# A nanobody interface with a cyanobacterial DUF4160 protein

The target is a DUF4160 domain-containing protein from Cyanophyceae. The site considered here comprises a strand, the loop leading into it and a neighbouring helical surface.

Target sequence: MPLVLKDQKRNLYVYIYPNDHEPSHVHVFVGRKKSWDQGNIKISLGDNENAPEIIIVDPNIETKLIKEALLLIANNQDLLLEKWRSIHDKKEMDDGGSDG

Starting nanobody (VHH) sequence: QVKLQESGGGLVQPGGSLRLSCASSVPLSRFSSMGWYRQAPGKQRELVAGIFLLGIEVYADSVKGRFTISRDDAKNTVFLQMNSLTTEDTAVYYCNANLRRGGKSEGYWGQGTQVTVSS

Structure prediction before any mutation:
């Protein structure tokens, strides 16, 4: 699972899953991901025209950490979009579309 | 088409206050998130303050305790109260809102309003 960004001081770790689909998004964990059921925050990265937005917050995540995650993603949007494309464009480069 | 129009920028002395307004052409209840970003010359646009899912209010560390985001649904307007301004707050301030419809998100930005803090 590719870790793409970390904020060690706030214990926040940002992951992009290779098998996730559009819209571009990240999963933010409190502490490194250790298990499949570990609570996280799913945040849409937006794009050149859209700001990041919370998609889902798992239960029992402190509001302070949600706020810090949003700031982290918003301040790193360009980097994270670049990493999303790097991870996903290699898998979807040629979808074999018909004429049209 | 959603339209956002900022107002309230201008020139202010350090220590002064400004109140920015962002008028929306649609009810604010249509938005899943709303906020203020700023961009100084040669810098990336940064989140200043926002209202997100569940009514969560977020502030950049540099403005905490000085700036307050708020909304008036009856006026379709989002505000940014800016107190104790410093020269480092000089930037173009942009209103942003995201509209969520049918599982997709559409973002909208105002044209920006200049805030200049200078002695």
């Amino acid at each position: 699972m590719p870790l793409v960004l970390k904020d060690q001081k706030r214990n926040l770790y940002v992951y992009i899953y290779p098998n996730d689909h559009e819209p571009s998004h990240v999963h933010v964990f409190v502490g490194r991901k250790k298990s499949w059921d570990q609570g996280n925050i799913k945040i849409s990265l937006g794009d050149n025209e859209n700001a990041p937005e919370i998609i889902i917050v798992d239960p029992n995540i402190e509001t302070k950490l949600i706020k810090e995650a949003l700031l982290l993603i918003a301040n790193n949007q360009d980097l994270l979009l670049e990493k999303w494309r790097s991870i996903h464009d290699k898998k979807e480069m040629d979808d074999g579309g018909s004429d049209g | 088409q959603v339209k956002l129009q900022e107002s309230g920028g201008g020139l202010v002395q350090p220590g002064g206050s400004l109140r920015l307004s962002c008028a929306s052409s649609v009810p604010l209840s249509r938005f899943s998130s709303m906020g203020w970003y700023r961009q100084a010359p040669g810098k990336q646009r940064e989140l200043v303050a926002g209202i997100f899912l569940l009514g969560i209010e977020v502030y950049a560390d540099s403005v905490k305790g000085r700036f307050t985001i708020s909304r008036d649904d009856a006026k379709n307007t989002v505000f940014l109260q800016m107190n104790s301004l410093t020269t480092e707050d000089t930037a173009v301030y942009y209103c942003n809102a995201n509209l969520r419809r049918g599982g997709k998100s559409e973002g909208y930005w105002g044209q920006g309003t200049q805030v200049t803090v200078s002695s």

All structures and binding effects described here are predicted by computation rather than measured in a laboratory. Residues are numbered sequentially along each chain, without an antibody numbering scheme. Each variant is made from, and compared with, the best design so far, called the parent.

## The binder's CDR2 and CDR3

The first variant, L53K+V58I, changes two CDR2 residues whose contacts are unknown, because the starting design cannot be placed reliably on the target. It underperforms the parent in silico. Its own placement is also uncertain, so no contact explains the result, and the starting design remains the parent.

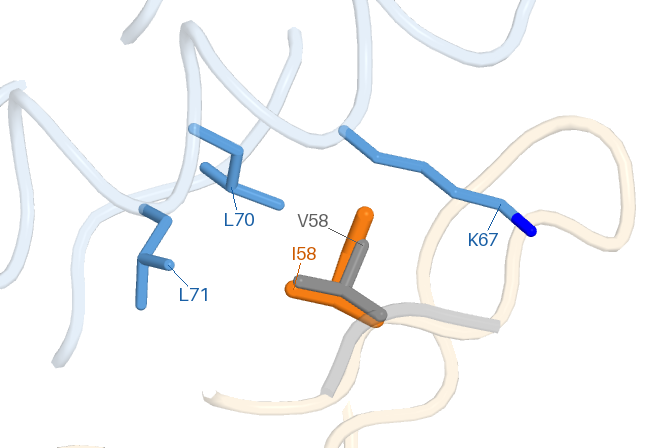
Binder substitution V58I near target K67, L70 and L71, with the old side chain in gray, the new one in orange and target residues in blue. Throughout, dashed lines are the polar contacts of just the one model drawn; the text follows the consensus of the predictions, so the two can differ.

L54Y+E106T alters one residue in CDR2 and one in CDR3, again with no assignable contacts beforehand. This variant outperforms the parent in silico by a wide margin and replaces it. A defined pose emerges, in which binder Y54 rests against target V57 and binder T106 grazes target N50. An added aromatic surface and the removal of a negative charge near an acidic loop could both help, but this comparison does not separate them.

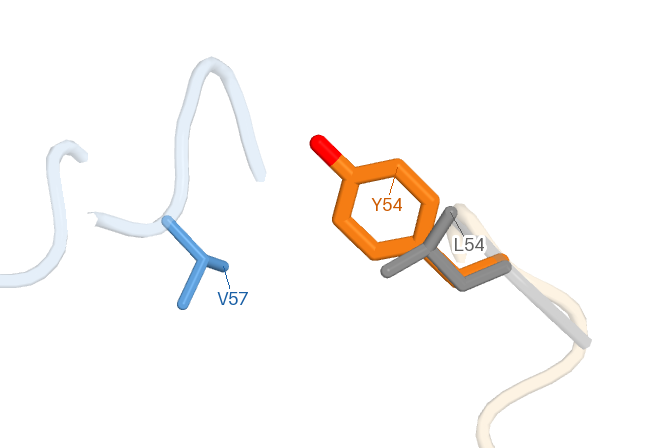
Binder substitution L54Y beside target V57.

## Contacts around target N50, E53 and the helix

R100S shortens a CDR3 arginine that forms a salt bridge with target E53. In silico, the variant underperforms. Serine hardly reaches E53, and binder W109 also loses its packing against target A51. The loss of a complementary charge beside the glutamate is the likely cost, and R100 is kept.

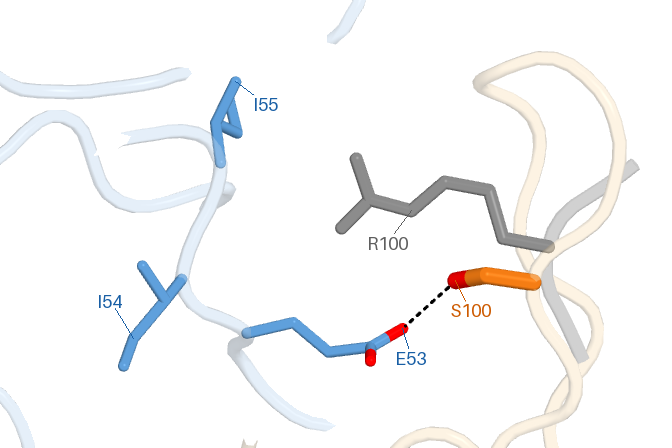
Binder substitution R100S with target E53, I54 and I55.

G107L adds a side chain to a CDR3 glycine whose backbone hydrogen-bonds to target N50. The result underperforms severely in silico, and the binder no longer adopts a reliable pose. Glycine probably allows a close approach to the target loop, or a backbone conformation, that leucine cannot match.

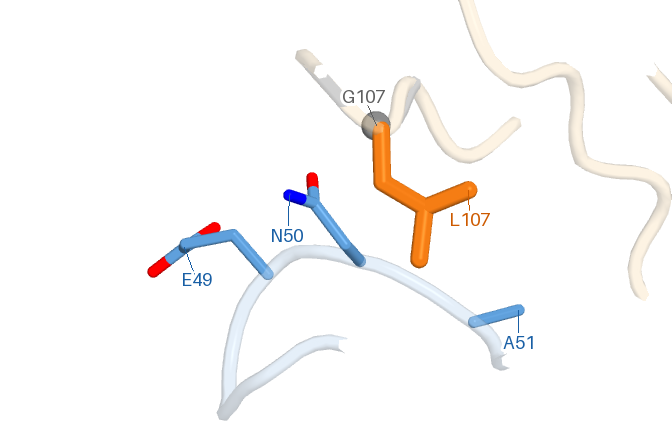
Binder substitution G107L, laid onto the parent's pose, with target E49, N50 and A51.

In F52R+S105L, the binder exchanges a phenylalanine lying against target E53 and L70, and a serine that hydrogen-bonds to target E53 and, through its backbone, to N50. The pair greatly underperforms the parent in silico. No dependable placement remains. A charge beside the nonpolar L70 and the loss of a hydroxyl partner for E53 are both plausible causes.

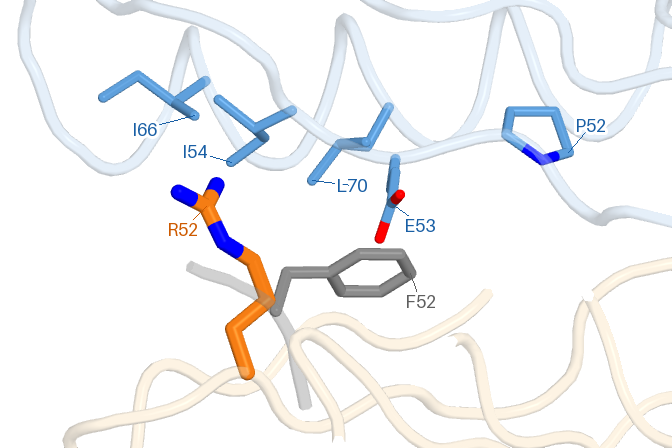
Binder substitution F52R, laid onto the parent's pose, with target P52, E53, I54, I66 and L70.

E57Q+G107N neutralizes a binder glutamate in marginal contact with target K67 and replaces the glycine bonded to target N50. This variant underperforms heavily in silico, leaving the pose unresolved. The result with G107L casts suspicion on the loss of glycine, although a contribution from E57Q cannot be excluded.

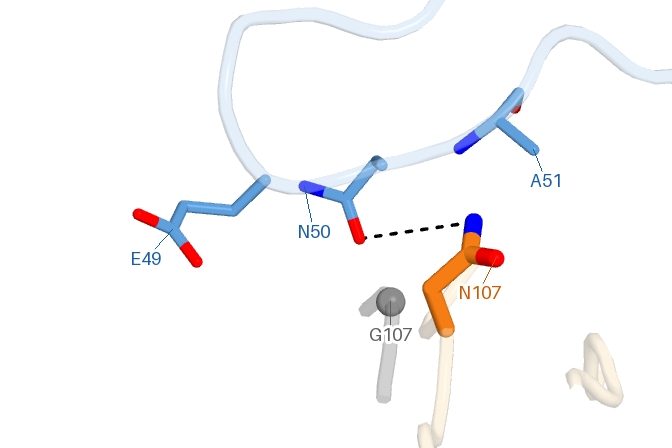
Binder substitution G107N with target E49, N50 and A51.

T106E restores the starting glutamate where the binder's threonine lightly contacts target N50. The reversion underperforms in silico, so T106 stays. Glutamate makes similarly faint contact with N50, and a hydrogen bond gained between binder Q44 and target D78 does not make up the difference. Direct contacts offer no explanation, but longer-range repulsion from target D47, E49 or E53 might. Since this variant differs from the start only by L54Y, that substitution is evidently enough to give a defined pose.

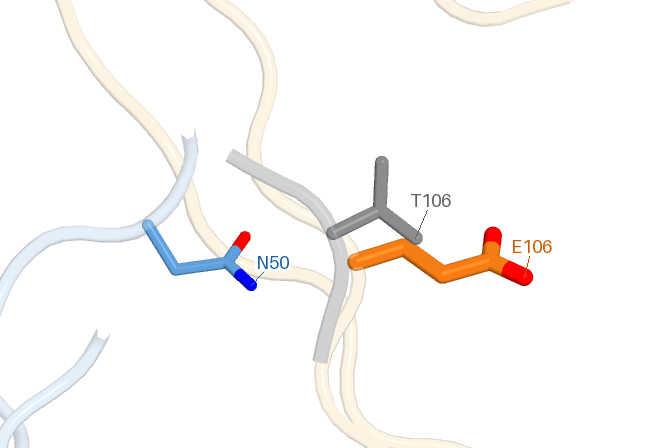
Binder substitution T106E beside target N50.

I56F+G107Y places aromatic rings at two binder positions: an isoleucine nestled against target I66 and K67, and the glycine bonded to target N50. In silico it underperforms by a large margin, and its contacts cannot be assigned with confidence. Replacing G107 may be sufficient to account for this, leaving the effect of I56F unknown.

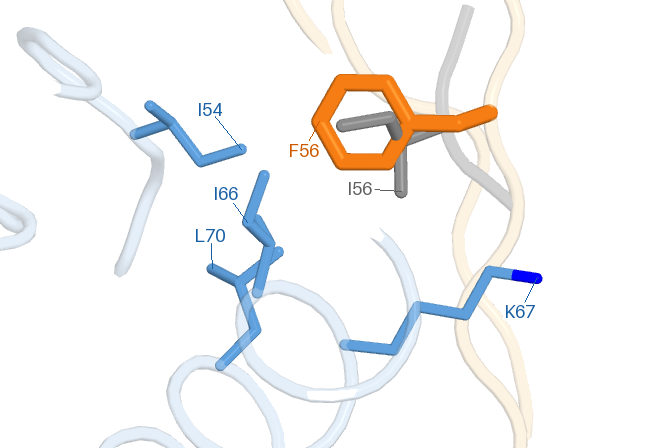
Binder substitution I56F, laid onto the parent's pose, with target I54, I66, K67 and L70.

## Along the target strand

F52Y adds a hydroxyl to the CDR2 ring that contacts target E53 and L70. The variant strongly outperforms in silico and becomes the parent. Tyrosine keeps both contacts and also reaches target I54, although binder W109 ceases to lie against target A51. A ring with a polar tip plausibly suits this junction of charged and nonpolar surface. No new hydrogen bond is evident, so broader packing is the likelier explanation.

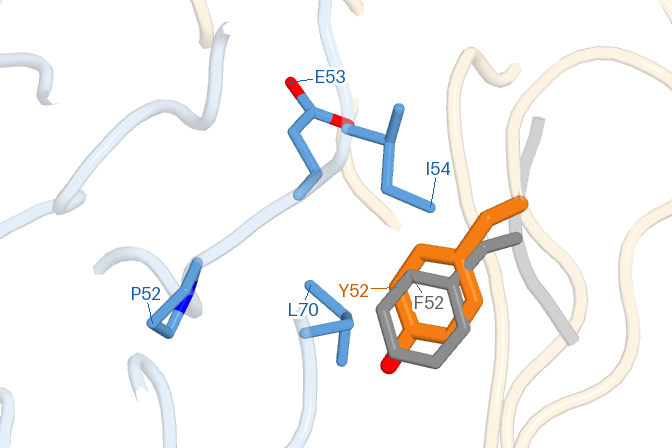
Binder substitution F52Y with target P52, E53, I54 and L70.

L53I+N98Q reshapes a CDR2 leucine that contacts target I54 and lengthens a CDR3 asparagine that lies against target E53 and hydrogen-bonds to the backbone of A51. The combination outperforms the parent in silico, and both substitutions are carried forward. Binder I53 now touches target I54 and I55. Binder Q98 retains the asparagine's interactions, adds a hydrogen bond to target N50 and fits against N50 and A51, while binder S105 loses its backbone bond to N50. Either substitution could underlie the gain on this evidence alone.

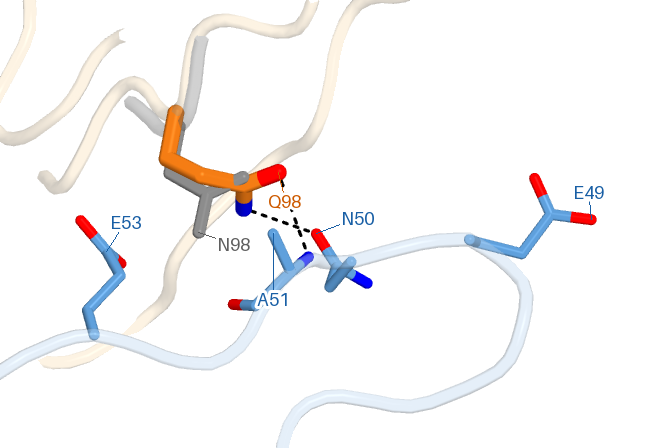
Binder substitution N98Q with target E49, N50, A51 and E53.

I53S puts a small polar residue in place of the binder isoleucine that spans target I54 and I55. It underperforms in silico. Serine keeps only a glancing contact with I54, and its neighbours adjust: binder Y54 gains contact with target I54 and a hydrogen bond to the V57 backbone, while binder I56 trades target K67 for T63. These changes apparently fail to compensate for lost hydrophobic coverage of the strand.

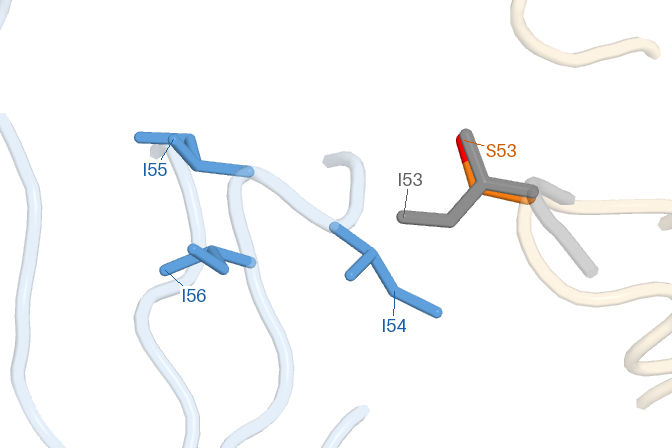
Binder substitution I53S with target I54, I55 and I56.

I53L returns the same isoleucine, in contact with target I54 and I55, to leucine. The variant performs about as well as the parent in silico, and I53 is retained. Leucine contacts only I54, so reaching I55 seems dispensable provided that an aliphatic side chain covers I54. Because Q98 is still present, the comparison points to N98Q as the main source of the earlier paired gain, probably through its longer reach into the target loop.

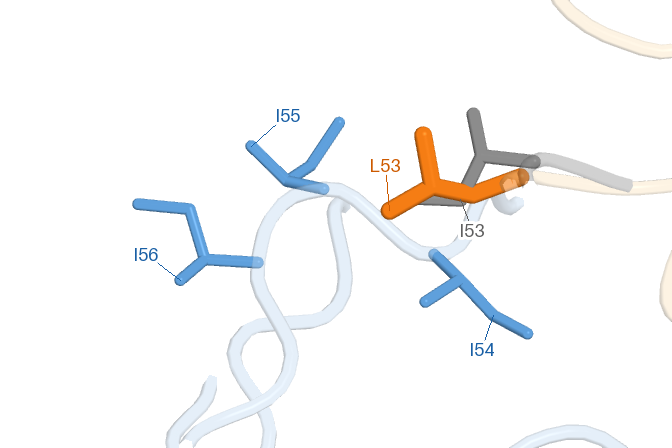
Binder substitution I53L with target I54, I55 and I56.

Y54F removes the hydroxyl from the binder tyrosine resting on target V57. Performance in silico is essentially unchanged, and the parent stands. Phenylalanine meets V57 as well, suggesting that the hydroxyl contributes little here, in contrast to the one at binder position 52.

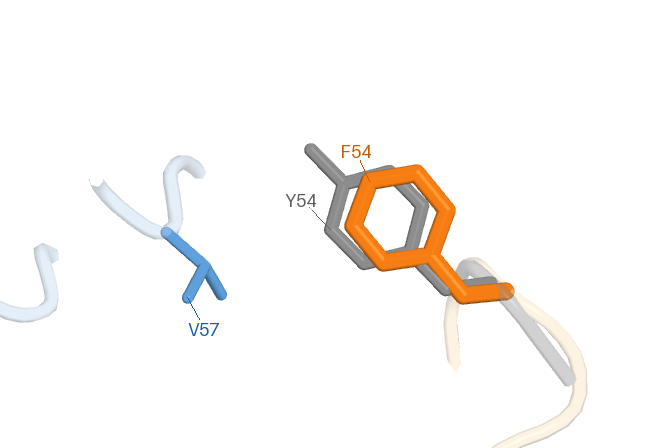
Binder substitution Y54F beside target V57.

Y54Q replaces that ring on target V57 with a flexible amide. This variant is also on a par with the parent in silico and is not adopted. Glutamine only brushes V57, so aromatic packing appears unnecessary at this stage. The early benefit of L54Y may owe something to removing leucine, or the ring may matter less once Y52 and Q98 are present.

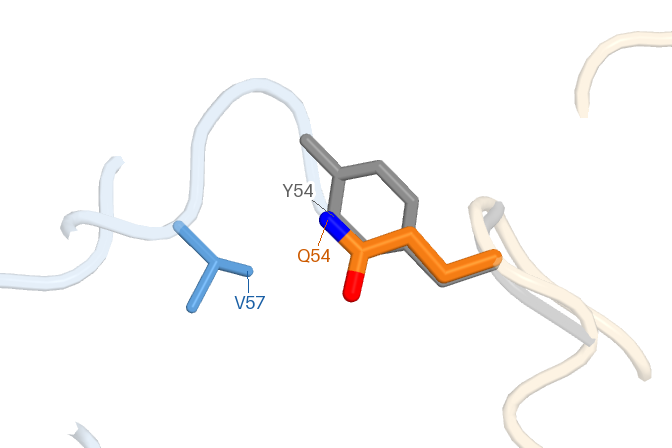
Binder substitution Y54Q beside target V57.

I53F+G107E enlarges the binder residue covering target I54 and I55 and substitutes an acid for the glycine bonded to target N50. The variant underperforms drastically in silico, with no trustworthy pose. Glutamate would bring both bulk and negative charge near target E49, and the outcome matches every other variant lacking G107. Whether phenylalanine alone is tolerated at position 53 remains open.

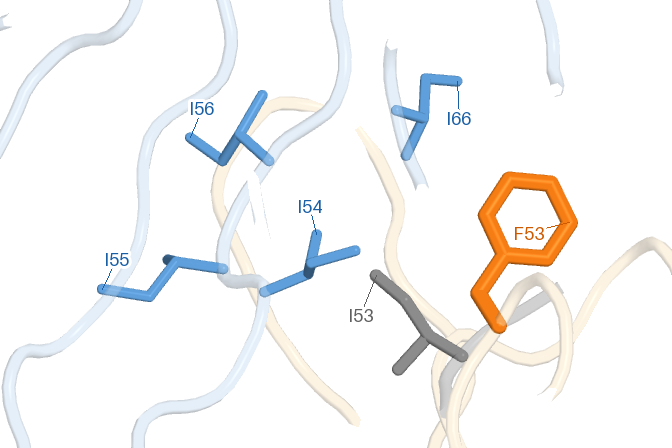
Binder substitution I53F with target I54, I55, I56 and I66.

Y52F+S105D changes the binder tyrosine that contacts target E53, I54 and L70, together with a serine hydrogen-bonded to E53. In silico, the pair underperforms the parent by a wide margin. Phenylalanine retains only L70, and the aspartate sits close to the like-charged E53. Binder S32 also loses its hydrogen bond to E53, and binder Q98 loses both its bond to N50 and its packing with E53. Charge repulsion probably disturbs this polar network, but the variant also reverses the favorable F52Y, so the loss cannot be assigned to S105D alone.

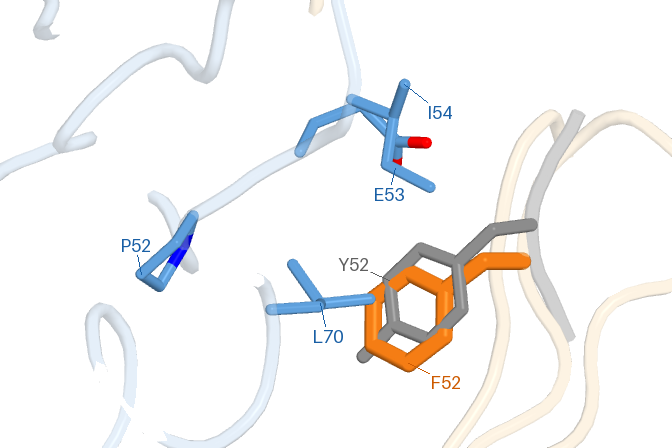
Binder substitution Y52F with target P52, E53, I54 and L70.

## The helix-facing rim and CDR1

E57L exchanges the binder glutamate at the fringe of target K67 for a hydrophobic residue. The variant roughly matches the parent in silico, and E57 is kept. Leucine likewise makes scant contact with K67, which suggests that this peripheral position gains little from either charge pairing or nonpolar surface.

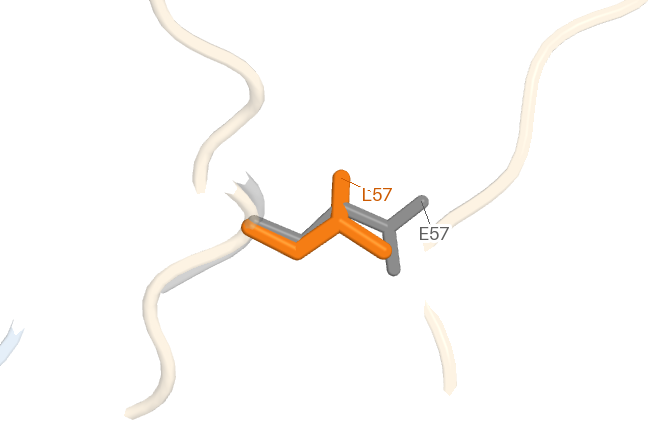
Binder substitution E57L, with no target residue close enough to be drawn.

S32Q+Y59I lengthens a CDR1 serine hydrogen-bonded to target E53 and replaces a CDR2 tyrosine that skims target L71. It underperforms in silico, leaving the parent in place. Glutamine preserves the bond to E53, isoleucine still skims L71, and binder Y54 gains contact with target I54. The contacts therefore do not explain the decline, and neither substitution is tested separately.

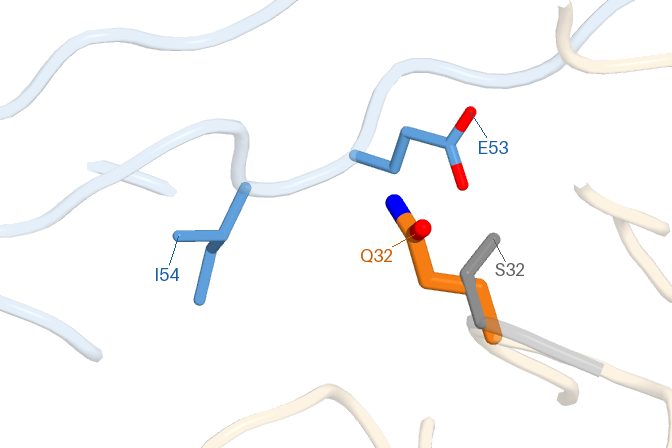
Binder substitution S32Q with target E53 and I54.

## The assembled interface

The best design carries F52Y+L53I+Y54 in CDR2, the tyrosine coming from L54Y, and N98Q+E106T in CDR3. It far outperforms the starting nanobody in silico and has a confidently predicted interface.

Final sequence: QVKLQESGGGLVQPGGSLRLSCASSVPLSRFSSMGWYRQAPGKQRELVAGIYIYGIEVYADSVKGRFTISRDDAKNTVFLQMNSLTTEDTAVYYCNAQLRRGGKSTGYWGQGTQVTVSS

Framework residues extend the interface beyond the CDRs. Binder Y37 and L47 lie against target A51 and A74, respectively, and binder D61 forms a salt bridge with target R10. Binder Q44 hydrogen-bonds to target D78, and binder W109 to the backbone of target E49. None of these binder positions is varied, so their individual importance is unknown.

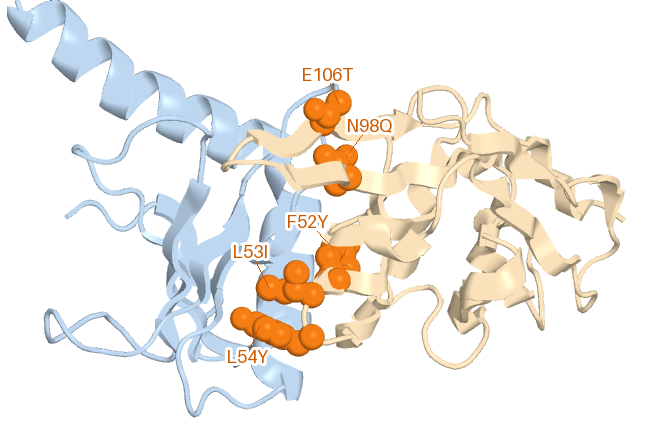
The whole final complex, with the target in pale blue, the binder in pale orange and side chains that differ from the start as orange spheres.

The predictions favor a binder that meets the target's loop and E53 with polar groups, and its strand and helix with nonpolar ones. The clearest preferences are for tyrosine at binder position 52, spanning target E53, I54 and L70, and glycine at 107, with its backbone bonded to target N50. Glutamine is favored at 98, where it engages target N50 and A51, and either isoleucine or leucine at 53, where it covers target I54. Arginine is preferred to serine at 100, although its earlier salt bridge is not among the final contacts, and threonine is preferred to glutamate at 106.

Binder S32, S33 and S105 supply hydrogen bonds to target E53, and binder I56 and V58 cover the helix, though no variant isolates their roles. Binder positions 54 and 57 tolerate the single substitutions tried in the final background. For predicted binding, the changes to avoid are adding a side chain at 107, removing the tyrosine at 52, placing a small polar residue at 53, and introducing acidic residues at 105 to 107, which face an already acidic part of the target.